Interviewer: How does an antibody grip a largely helical surface that mixes small nonpolar side chains with charged ones? That is the problem posed by this Xre/MbcA/ParS-like antitoxin toxin-binding domain protein from Actinomycetes.

The target sequence is: MKPTARAKLETYTDPANHYSFRTYDRQSEVDAPLTAADVLSANLLSLKLGWRDAIPMFADGDGPEQRLRVALDAALEELRDAKAFESYESVEALEQAVVSLSAANAATEGVNNWTPVTVSKVLHRRRPQIVPLNDSIVRKFYDVTMEQSATLRASLWHDVRDNEDWLGPLASTTTTSDGRQLSLLRLADILIWMDGMSRN

The starting Fv is: VH: EVQLVESGGGLVQPGGSLRLSCAASGFTFLYYIDVWVRQAPGKGLEWVAFIFFGGRAKYYADTMKGRFTISRDNSKNTLYLQMNSLRAEDTAVYYCTRLDVDTWIIYVWGQGTLVTVSS VL: DIQMTQSPSSLSASVGDRVTITCSASSSIYYLYWYQQKPGKSPKPWIYRTNNLESGVPSRFSGSGSGTDFTLTISSLQPEDFATYYCQHDNVFVFTFGQGTKVEIK

Structure prediction before any mutation:
């Protein structure tokens, strides 16, 4: 993966190739609660959420959709000052830091079209330094299921730390459309995803 | 088993302040929410505030607006309620409680600490 | 905010009786919760999300209802069921409790 990593990153980030990088990898409001627009922006990573999947979450009430919205907003707040994913000293320290993400995943029970994949794609855009994308191509790379979110995080944590010496410099060559440095977690996700797409 | 023990209650004059503490014991790795619940004499239970495990996501009852602050110190495994501008209607037993986020039921209750606001 | 009204405030019944406690909400709600509290002890979680028994709750207990009207039923009252029962609702941001129903054994 390392020898082709720069080419993969350049391909993904080039606007001429029509990937979602210029639109998805930007933060609108770091500190604000989620909006329906935040939810629908996850479609830029190949989800098919409609207005029926987003709007009910923001209605008044005590049903499963409103409880999921609260869990998502709480996860955003709990993760506001989280360290970079790779900077946690152990898998156990990482798991403690992201415990609110596990609660958000559990809150998807009984909410149509919401899964740990959906949660990850909605929250990652707002917290790219700490929330891994639970994408099917990335899961296939690590041979894990959607429900094995902790195993996916552990696998990514080991790989990002073991490869930080070249991921760090590579990430520094790329700026998001809103001027932020690419996180090592997002870089790793792009590289794994591009590799998996090339094999199809 | 998780146990919650409240302290810091007592008699205070209107306009005064108190800080309630809740020491948690019985270690758990479960994700949870802690809730302060109060009960005035002869009245029902009333929530005051809740806070998620990480100590950042916080919510307050409207009637406590701007007067009460919930916090936690995870290094001490301790939950706090700072109560300012106290009024006679704040007289109650204050319970420290823990809520299961999967079911949203309050599954652990402390024994409570009495706060009396009178001159 | 939603108000929860329990009925009756207290009742006396014999062992083996069927007991029904009602909880009425001031407007329609999705989920209702029940707690049991015996004298001198902390409340215990009893029924969650209207009709799901907590672990260890005897099968003689059941919860039902929708909209504004909810019930807790004990199909055959036992001596250990002497307690005060509270209903509770939350809309995720506001928790509201009923005033309680005291169940006494004749």
């Amino acid at each position: 993966m390392k020898p082709t990593a720069r080419a993969k990153l350049e391909t993904y980030t080039d606007p001429a190739n029509h990937y979602s990088f210029r639109t998805y990898d930007r933060q609108s409001e770091v500190d604000a609660p989620l909006t329906a627009a935040d939810v629908l922006s996850a479609n830029l990573l190949s989800l098919k959420l409609g207005w029926r999947d987003a709007i009910p979450m923001f209605a008044d009430g005590d049903g499963p959709e409103q409880r999921l919205r609260v869990a998502l907003d709480a996860a955003l707040e709990e993760l506001r000052d989280a360290k970079a994913f790779e900077s946690y000293e152990s898998v156990e320290a990482l798991e403690q830091a992201v415990v609110s993400l596990s609660a958000a995943n559990a809150a998807t029970e009984g909410v149509n079209n919401w899964t740990p994949v959906t949660v990850s794609k909605v929250l990652h855009r707002r917290r790219p330094q700490i929330v891994p994308l639970n994408d099917s191509i990335v899961r296939k790379f690590y041979d894990v299921t959607m429900e094995q979110s902790a195993t996916l995080r552990a696998s990514l944590w080991h790989d990002v730390r073991d490869n930080e010496d070249w991921l760090g410099p590579l990430a520094s060559t790329t700026t998001t459309s809103d001027g932020r440095q690419l996180s090592l977690l997002r870089l790793a996700d792009i590289l794994i995803w591009m590799d998996g797409m090339s094999r199809n | 088993e998780v146990q919650l023990v409240e302290s810091g209650g007592g008699l205070v004059q209107p306009g005064g302040s108190l800080r309630l503490s809740c020491a948690a014991s019985g270690f758990t790795f479960l994700y949870y929410i802690d809730v302060w619940v109060r009960q005035a004499p002869g009245k029902g239970l009333e929530w005051v505030a809740f806070i998620f495990f990480g100590g950042r996501a916080k919510y307050y009852a409207d009637t406590m607006k701007g007067r009460f602050t919930i916090s936690r110190d995870n290094s001490k495994n301790t939950l706090y309620l700072q109560m300012n501008s106290l009024r006679a209607e704040d007289t109650a037993v204050y319970y420290c409680t823990r809520l299961d986020v999967d079911t949203w039921i309050i599954y652990v209750w402390g024994q409570g600490t009495l706060v009396t606001v009178s001159s | 905010d939603i108000q929860m009204t329990q009925s009756p405030s207290s009742l006396s019944a014999s062992v083996g009786d069927r007991v029904t406690i009602t909880c009425s909400a001031s407007s329609s709600i999705y989920y209702l919760y029940w707690y049991q509290q015996k004298p001198g002890k902390s409340p215990k979680p009893w029924i969650y999300r209207t009709n799901n028994l907590e672990s260890g709750v005897p099968s003689r207990f059941s919860g039902s209802g929708s909209g504004t009207d909810f019930t807790l039923t004990i199909s055959s009252l036992q001596p250990e069921d002497f307690a005060t029962y509270y209903c509770q609702h939350d809309n995720v941001f506001v928790f509201t409790f009923g005033q309680g129903t005291k169940v006494e054994i004749k």

Designer: It has to cover the nonpolar patches while accommodating the charges. All structures and binding effects here are computed estimates, untested by experiment. Numbering is sequential along each chain, and residues not marked heavy or light are the target's.

Interviewer: With heavy A57R + light V92D, does the binder hold on any differently?

Designer: Yes, its predicted hold weakens. Heavy A57, in CDR-H2, lies against A74, E77 and E78, and light V92, in CDR-L3, against R67 and V70. The variant cannot be placed reliably, so any penalty for burying charge is conjecture.

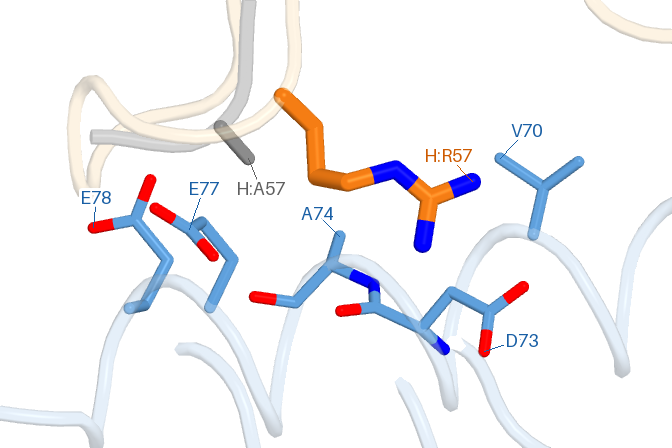
Heavy A57R overlaid on the parent's pose near target A74, E77 and E78, with old side chains gray, new ones orange and target residues blue. Here and below, any dashes link polar atoms that lie close in one sampled model; the text goes by what most predictions agree on, which may be fewer bonds.

Interviewer: Does light V92F + F93P weaken the interaction?

Designer: No, it is predicted to tighten. Light F92 covers V70, light P93 gives up that contact, and heavy W104 gains it. Better nonpolar coverage may explain this. The pair enters the parent.

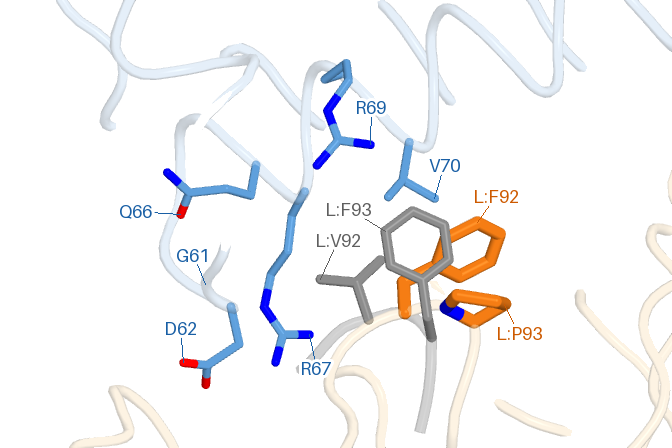
Light V92F + F93P near target R67 and V70.

Interviewer: Does heavy F52W + F53Q, in CDR-H2, favour binding or disfavour it?

Designer: The model strongly favours it. Where heavy F52 meets only A74, the larger indole spans V70, A71, A74, E78 and A103. Heavy Q53 retains the V99 contact and adds a hydrogen bond to S102. Either could contribute, and both carry forward.

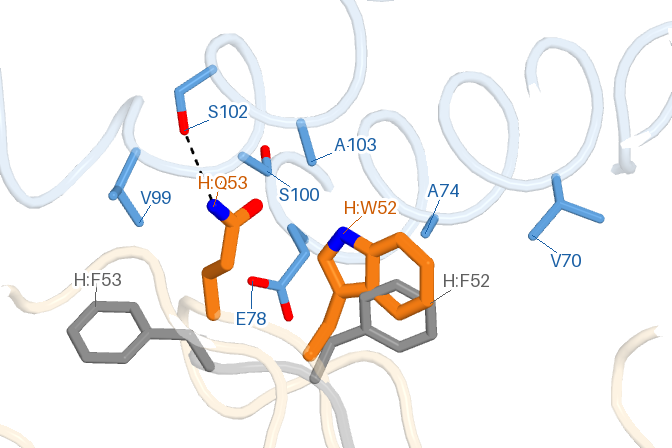
Heavy F52W + F53Q among target V70, A74, E78, V99 and S102.

Interviewer: Does light D90N + F92Y change the hold?

Designer: Yes, the modelled grip loosens. Light Y92 still meets V70, but neutral light N90 forfeits the salt bridge to R67, a plausible cost. Heavy Q53 also loses its S102 bond. The parent stays.

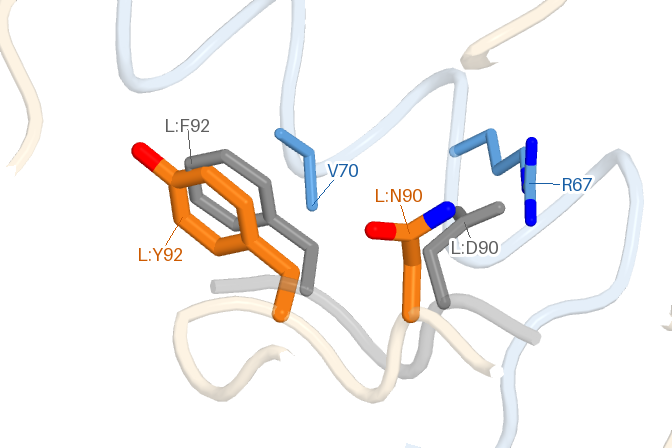
Light D90N + F92Y beside target R67 and V70.

Interviewer: Does heavy A57G + Y59T weaken the interaction?

Designer: Yes, greatly, by prediction. Heavy G57 keeps the backbone bond to E78 but has no side chain to rest against the helix. Heavy T59 loses the tyrosine's faint touch on A74. Lost packing probably matters, and neither is kept.

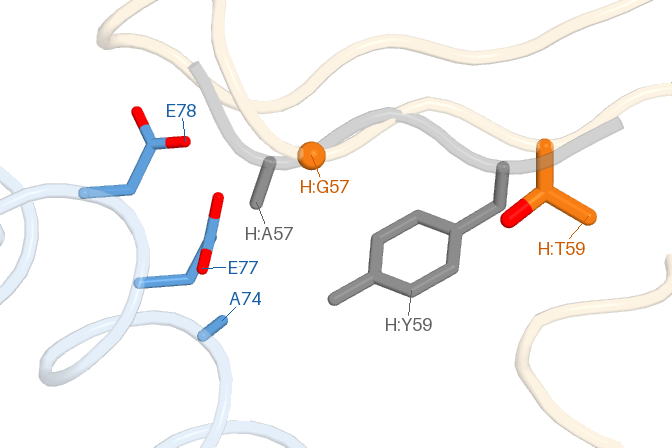
Heavy A57G + Y59T near target A74, E77 and E78.

Interviewer: Is heavy Q53H + G54Y favoured or disfavoured?

Designer: Strongly disfavoured in the model. Both residues make backbone bonds to E78, but heavy H53 lacks the S102 bond and heavy W52 leaves V70. The rings may shift the loop, so the parent stands.

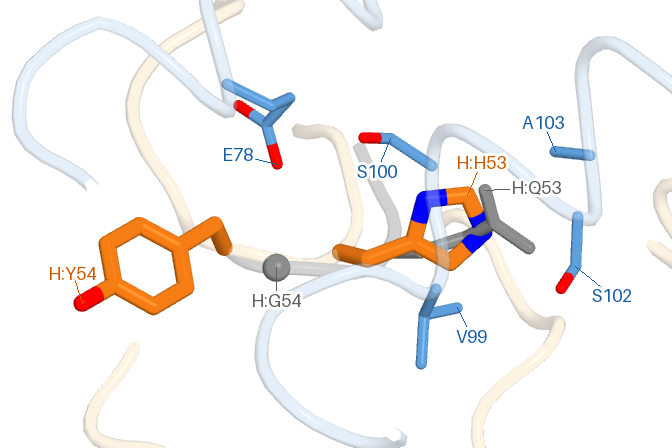
Heavy Q53H + G54Y near target E78, V99 and S102.

Interviewer: With heavy A57V + V101I, is the hold different?

Designer: Yes, it is predicted to improve. Heavy V57 keeps alanine's partners with more nonpolar bulk. In CDR-H3, heavy I101 extends beyond A103 to S102 and A106, while heavy Q53 gains a bond to the V99 backbone. The fit seems snugger, and this becomes the parent.

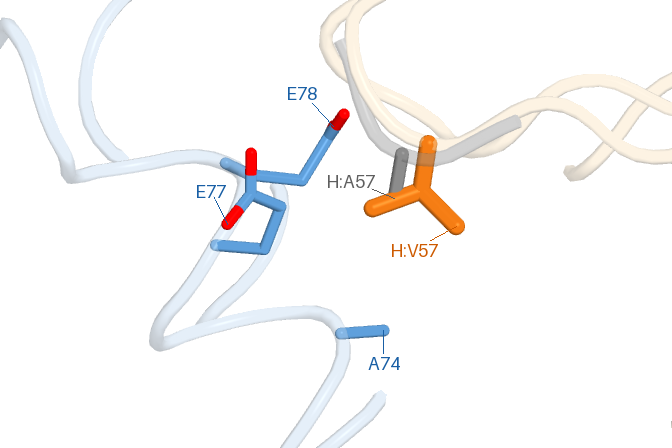
Heavy A57V against target A74, E77 and E78.

Interviewer: Does heavy W52F + V57A weaken the interaction?

Designer: Yes, the predicted loss is large. Heavy A57 keeps the same partners, but the smaller ring of heavy F52 misses V70 and A71, and heavy Q53 loses its bonds to V99 and S102. The larger residues stay, apparently filling the site better.

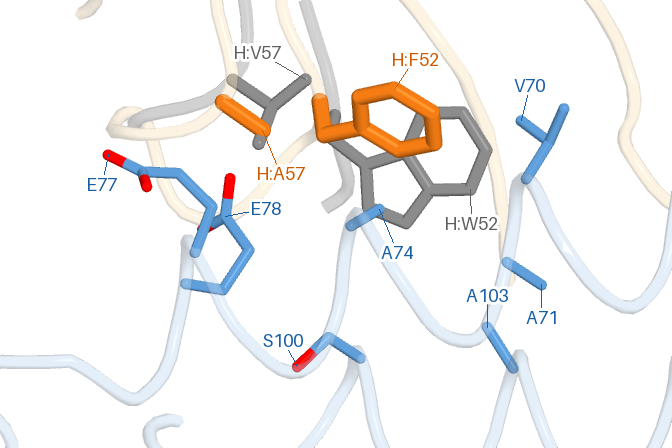
Heavy W52F + V57A near target V70, A71, A74 and E78.

Interviewer: Does heavy G54E + light H89N favour binding?

Designer: The model disfavours it sharply. Heavy E54 keeps its backbone bond but puts an acid against E78, which may repel it. Light N89 loses the histidine's hydrogen bond to D62. Either could hurt, and both are dropped.

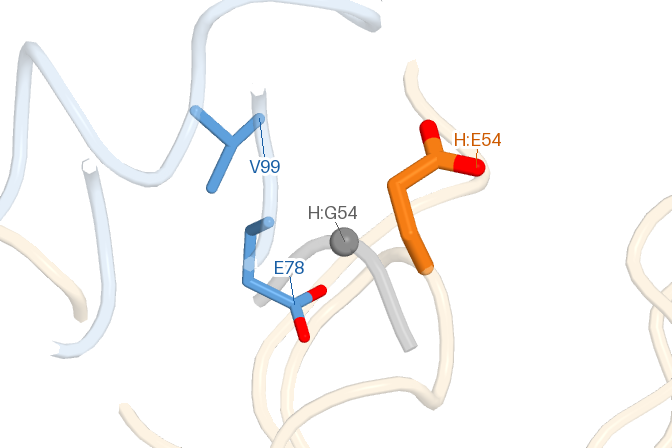
Heavy G54E near target E78 and V99.

Interviewer: Does heavy F29Y + V57S alter the grip?

Designer: Yes, it is modelled as much weaker. In CDR-H1, heavy Y29 abandons the phenylalanine's contact with Q96. Small, polar heavy S57 only grazes E77 and E78, losing both packing and its backbone bond, a likely cost. The parent remains.

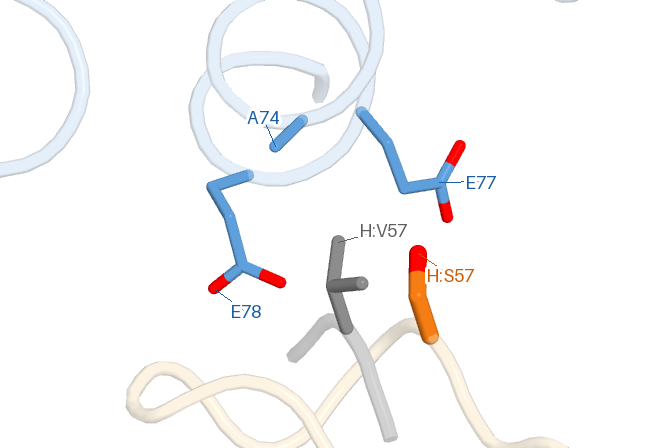
Heavy V57S beside target A74, E77 and E78.

Interviewer: Does heavy L30I + light I29R weaken the interaction?

Designer: No, it is predicted to be essentially unaffected. Heavy I30 loses a marginal V99 contact. In CDR-L1, light R29 turns a glancing contact with D62 into a salt bridge, perhaps offset by the cost of shedding water. Neither is adopted.

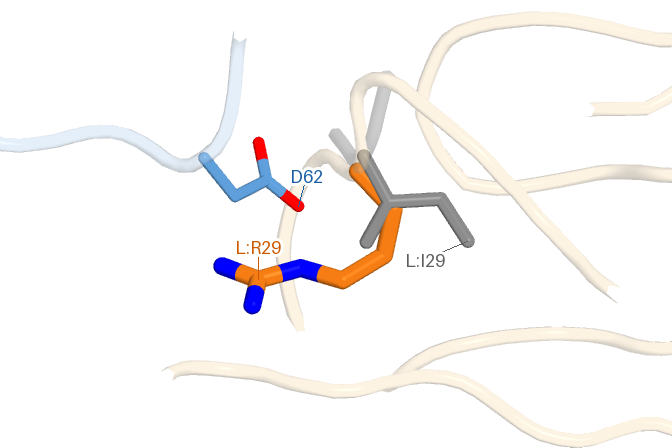
Light I29R beside target D62.

Interviewer: Does light Y33F + F92V favour or disfavour binding?

Designer: Neither, the model suggests, so the parent stays. Without the hydroxyl, light F33 cannot hydrogen-bond to R67, and heavy W104 leaves R67 and V70. However, light V92 still covers V70, and light D90 adds a backbone bond to R67, possibly compensating.

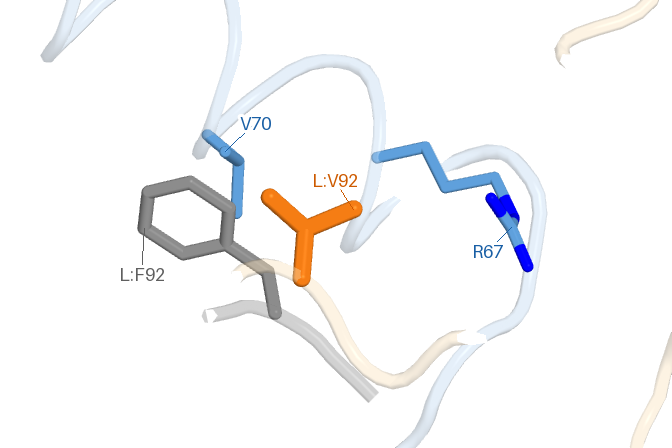
Light F92V near target R67 and V70.

Interviewer: With heavy F29Y + light D90S, does the hold change?

Designer: Yes, the predicted hold falls steeply. Heavy Y29 again leaves Q96, light S90 trades the R67 salt bridge for hydrogen bonds, and CDR-H2 loses bonds to E78, V99 and S102. The missing charge may matter, though the tyrosine confounds this. Both are discarded.

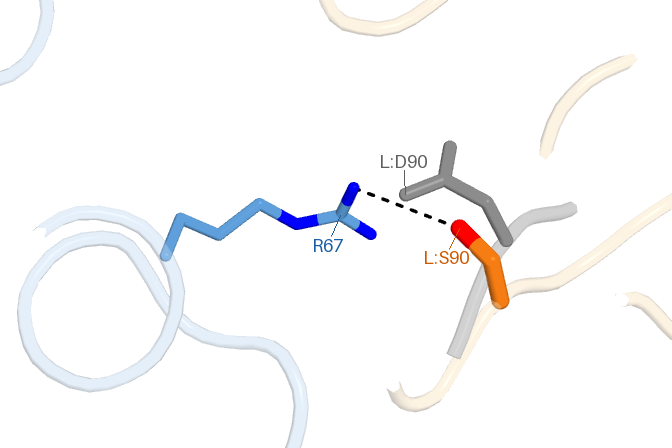
Light D90S beside target R67.

Interviewer: Does heavy F29L + G54K weaken the interaction?

Designer: No, the prediction hardly moves, and the parent stays. Heavy L29 loses Q96, while heavy K54 reaches V99 and bonds to the backbones of E78 and A97. These effects may cancel, but the position can evidently hold a flexible, positive side chain.

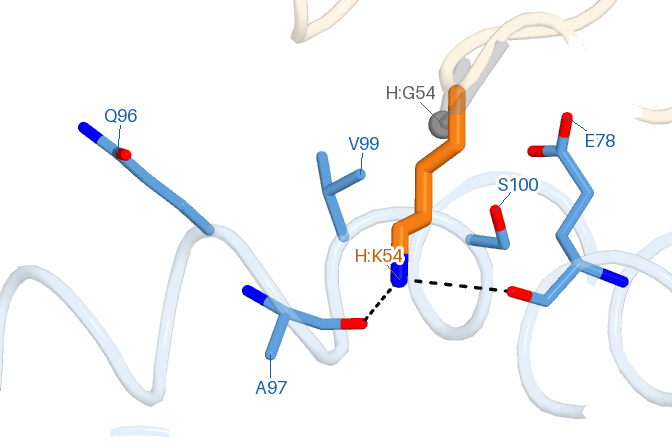
Heavy G54K near target E78, A97 and V99.

Interviewer: Which design comes out best?

Designer: The one carrying heavy F52W + F53Q + A57V + V101I and light V92F + F93P, predicted to bind far better than the start.

Its sequence is: VH: EVQLVESGGGLVQPGGSLRLSCAASGFTFLYYIDVWVRQAPGKGLEWVAFIWQGGRVKYYADTMKGRFTISRDNSKNTLYLQMNSLRAEDTAVYYCTRLDIDTWIIYVWGQGTLVTVSS VL: DIQMTQSPSSLSASVGDRVTITCSASSSIYYLYWYQQKPGKSPKPWIYRTNNLESGVPSRFSGSGSGTDFTLTISSLQPEDFATYYCQHDNFPVFTFGQGTKVEIK

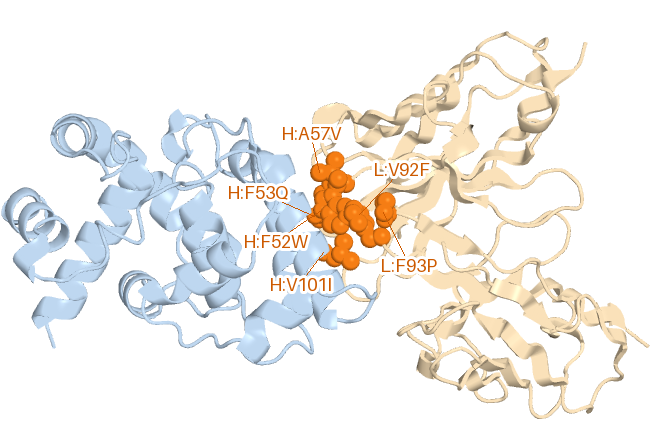
The final complex, with the target pale blue, the binder pale orange and side chains that differ from the start as orange spheres.

Interviewer: What does this target want from a binder?

Designer: The predictions favour nonpolar coverage with well-placed polar partners. That means a broad aromatic at heavy 52 over V70, A71 and A74, glutamine at heavy 53 for V99 and S102, and compact, branched hydrophobes at heavy 57 and 101. CDR-H2 backbone bonds engage E78, and heavy R56 pairs with E77 and D81. On the light chain, an acid at 90 suits R67, histidine at 89 meets D62, and a nonpolar residue at 92 covers V70.

Substitutions come in pairs, so individual blame is uncertain. Still, the predictions argue against shrinking heavy 52 or 57, charging heavy 57 or light 92, neutralising light D90, and placing tyrosine at heavy 29 or 54 or glutamate at heavy 54.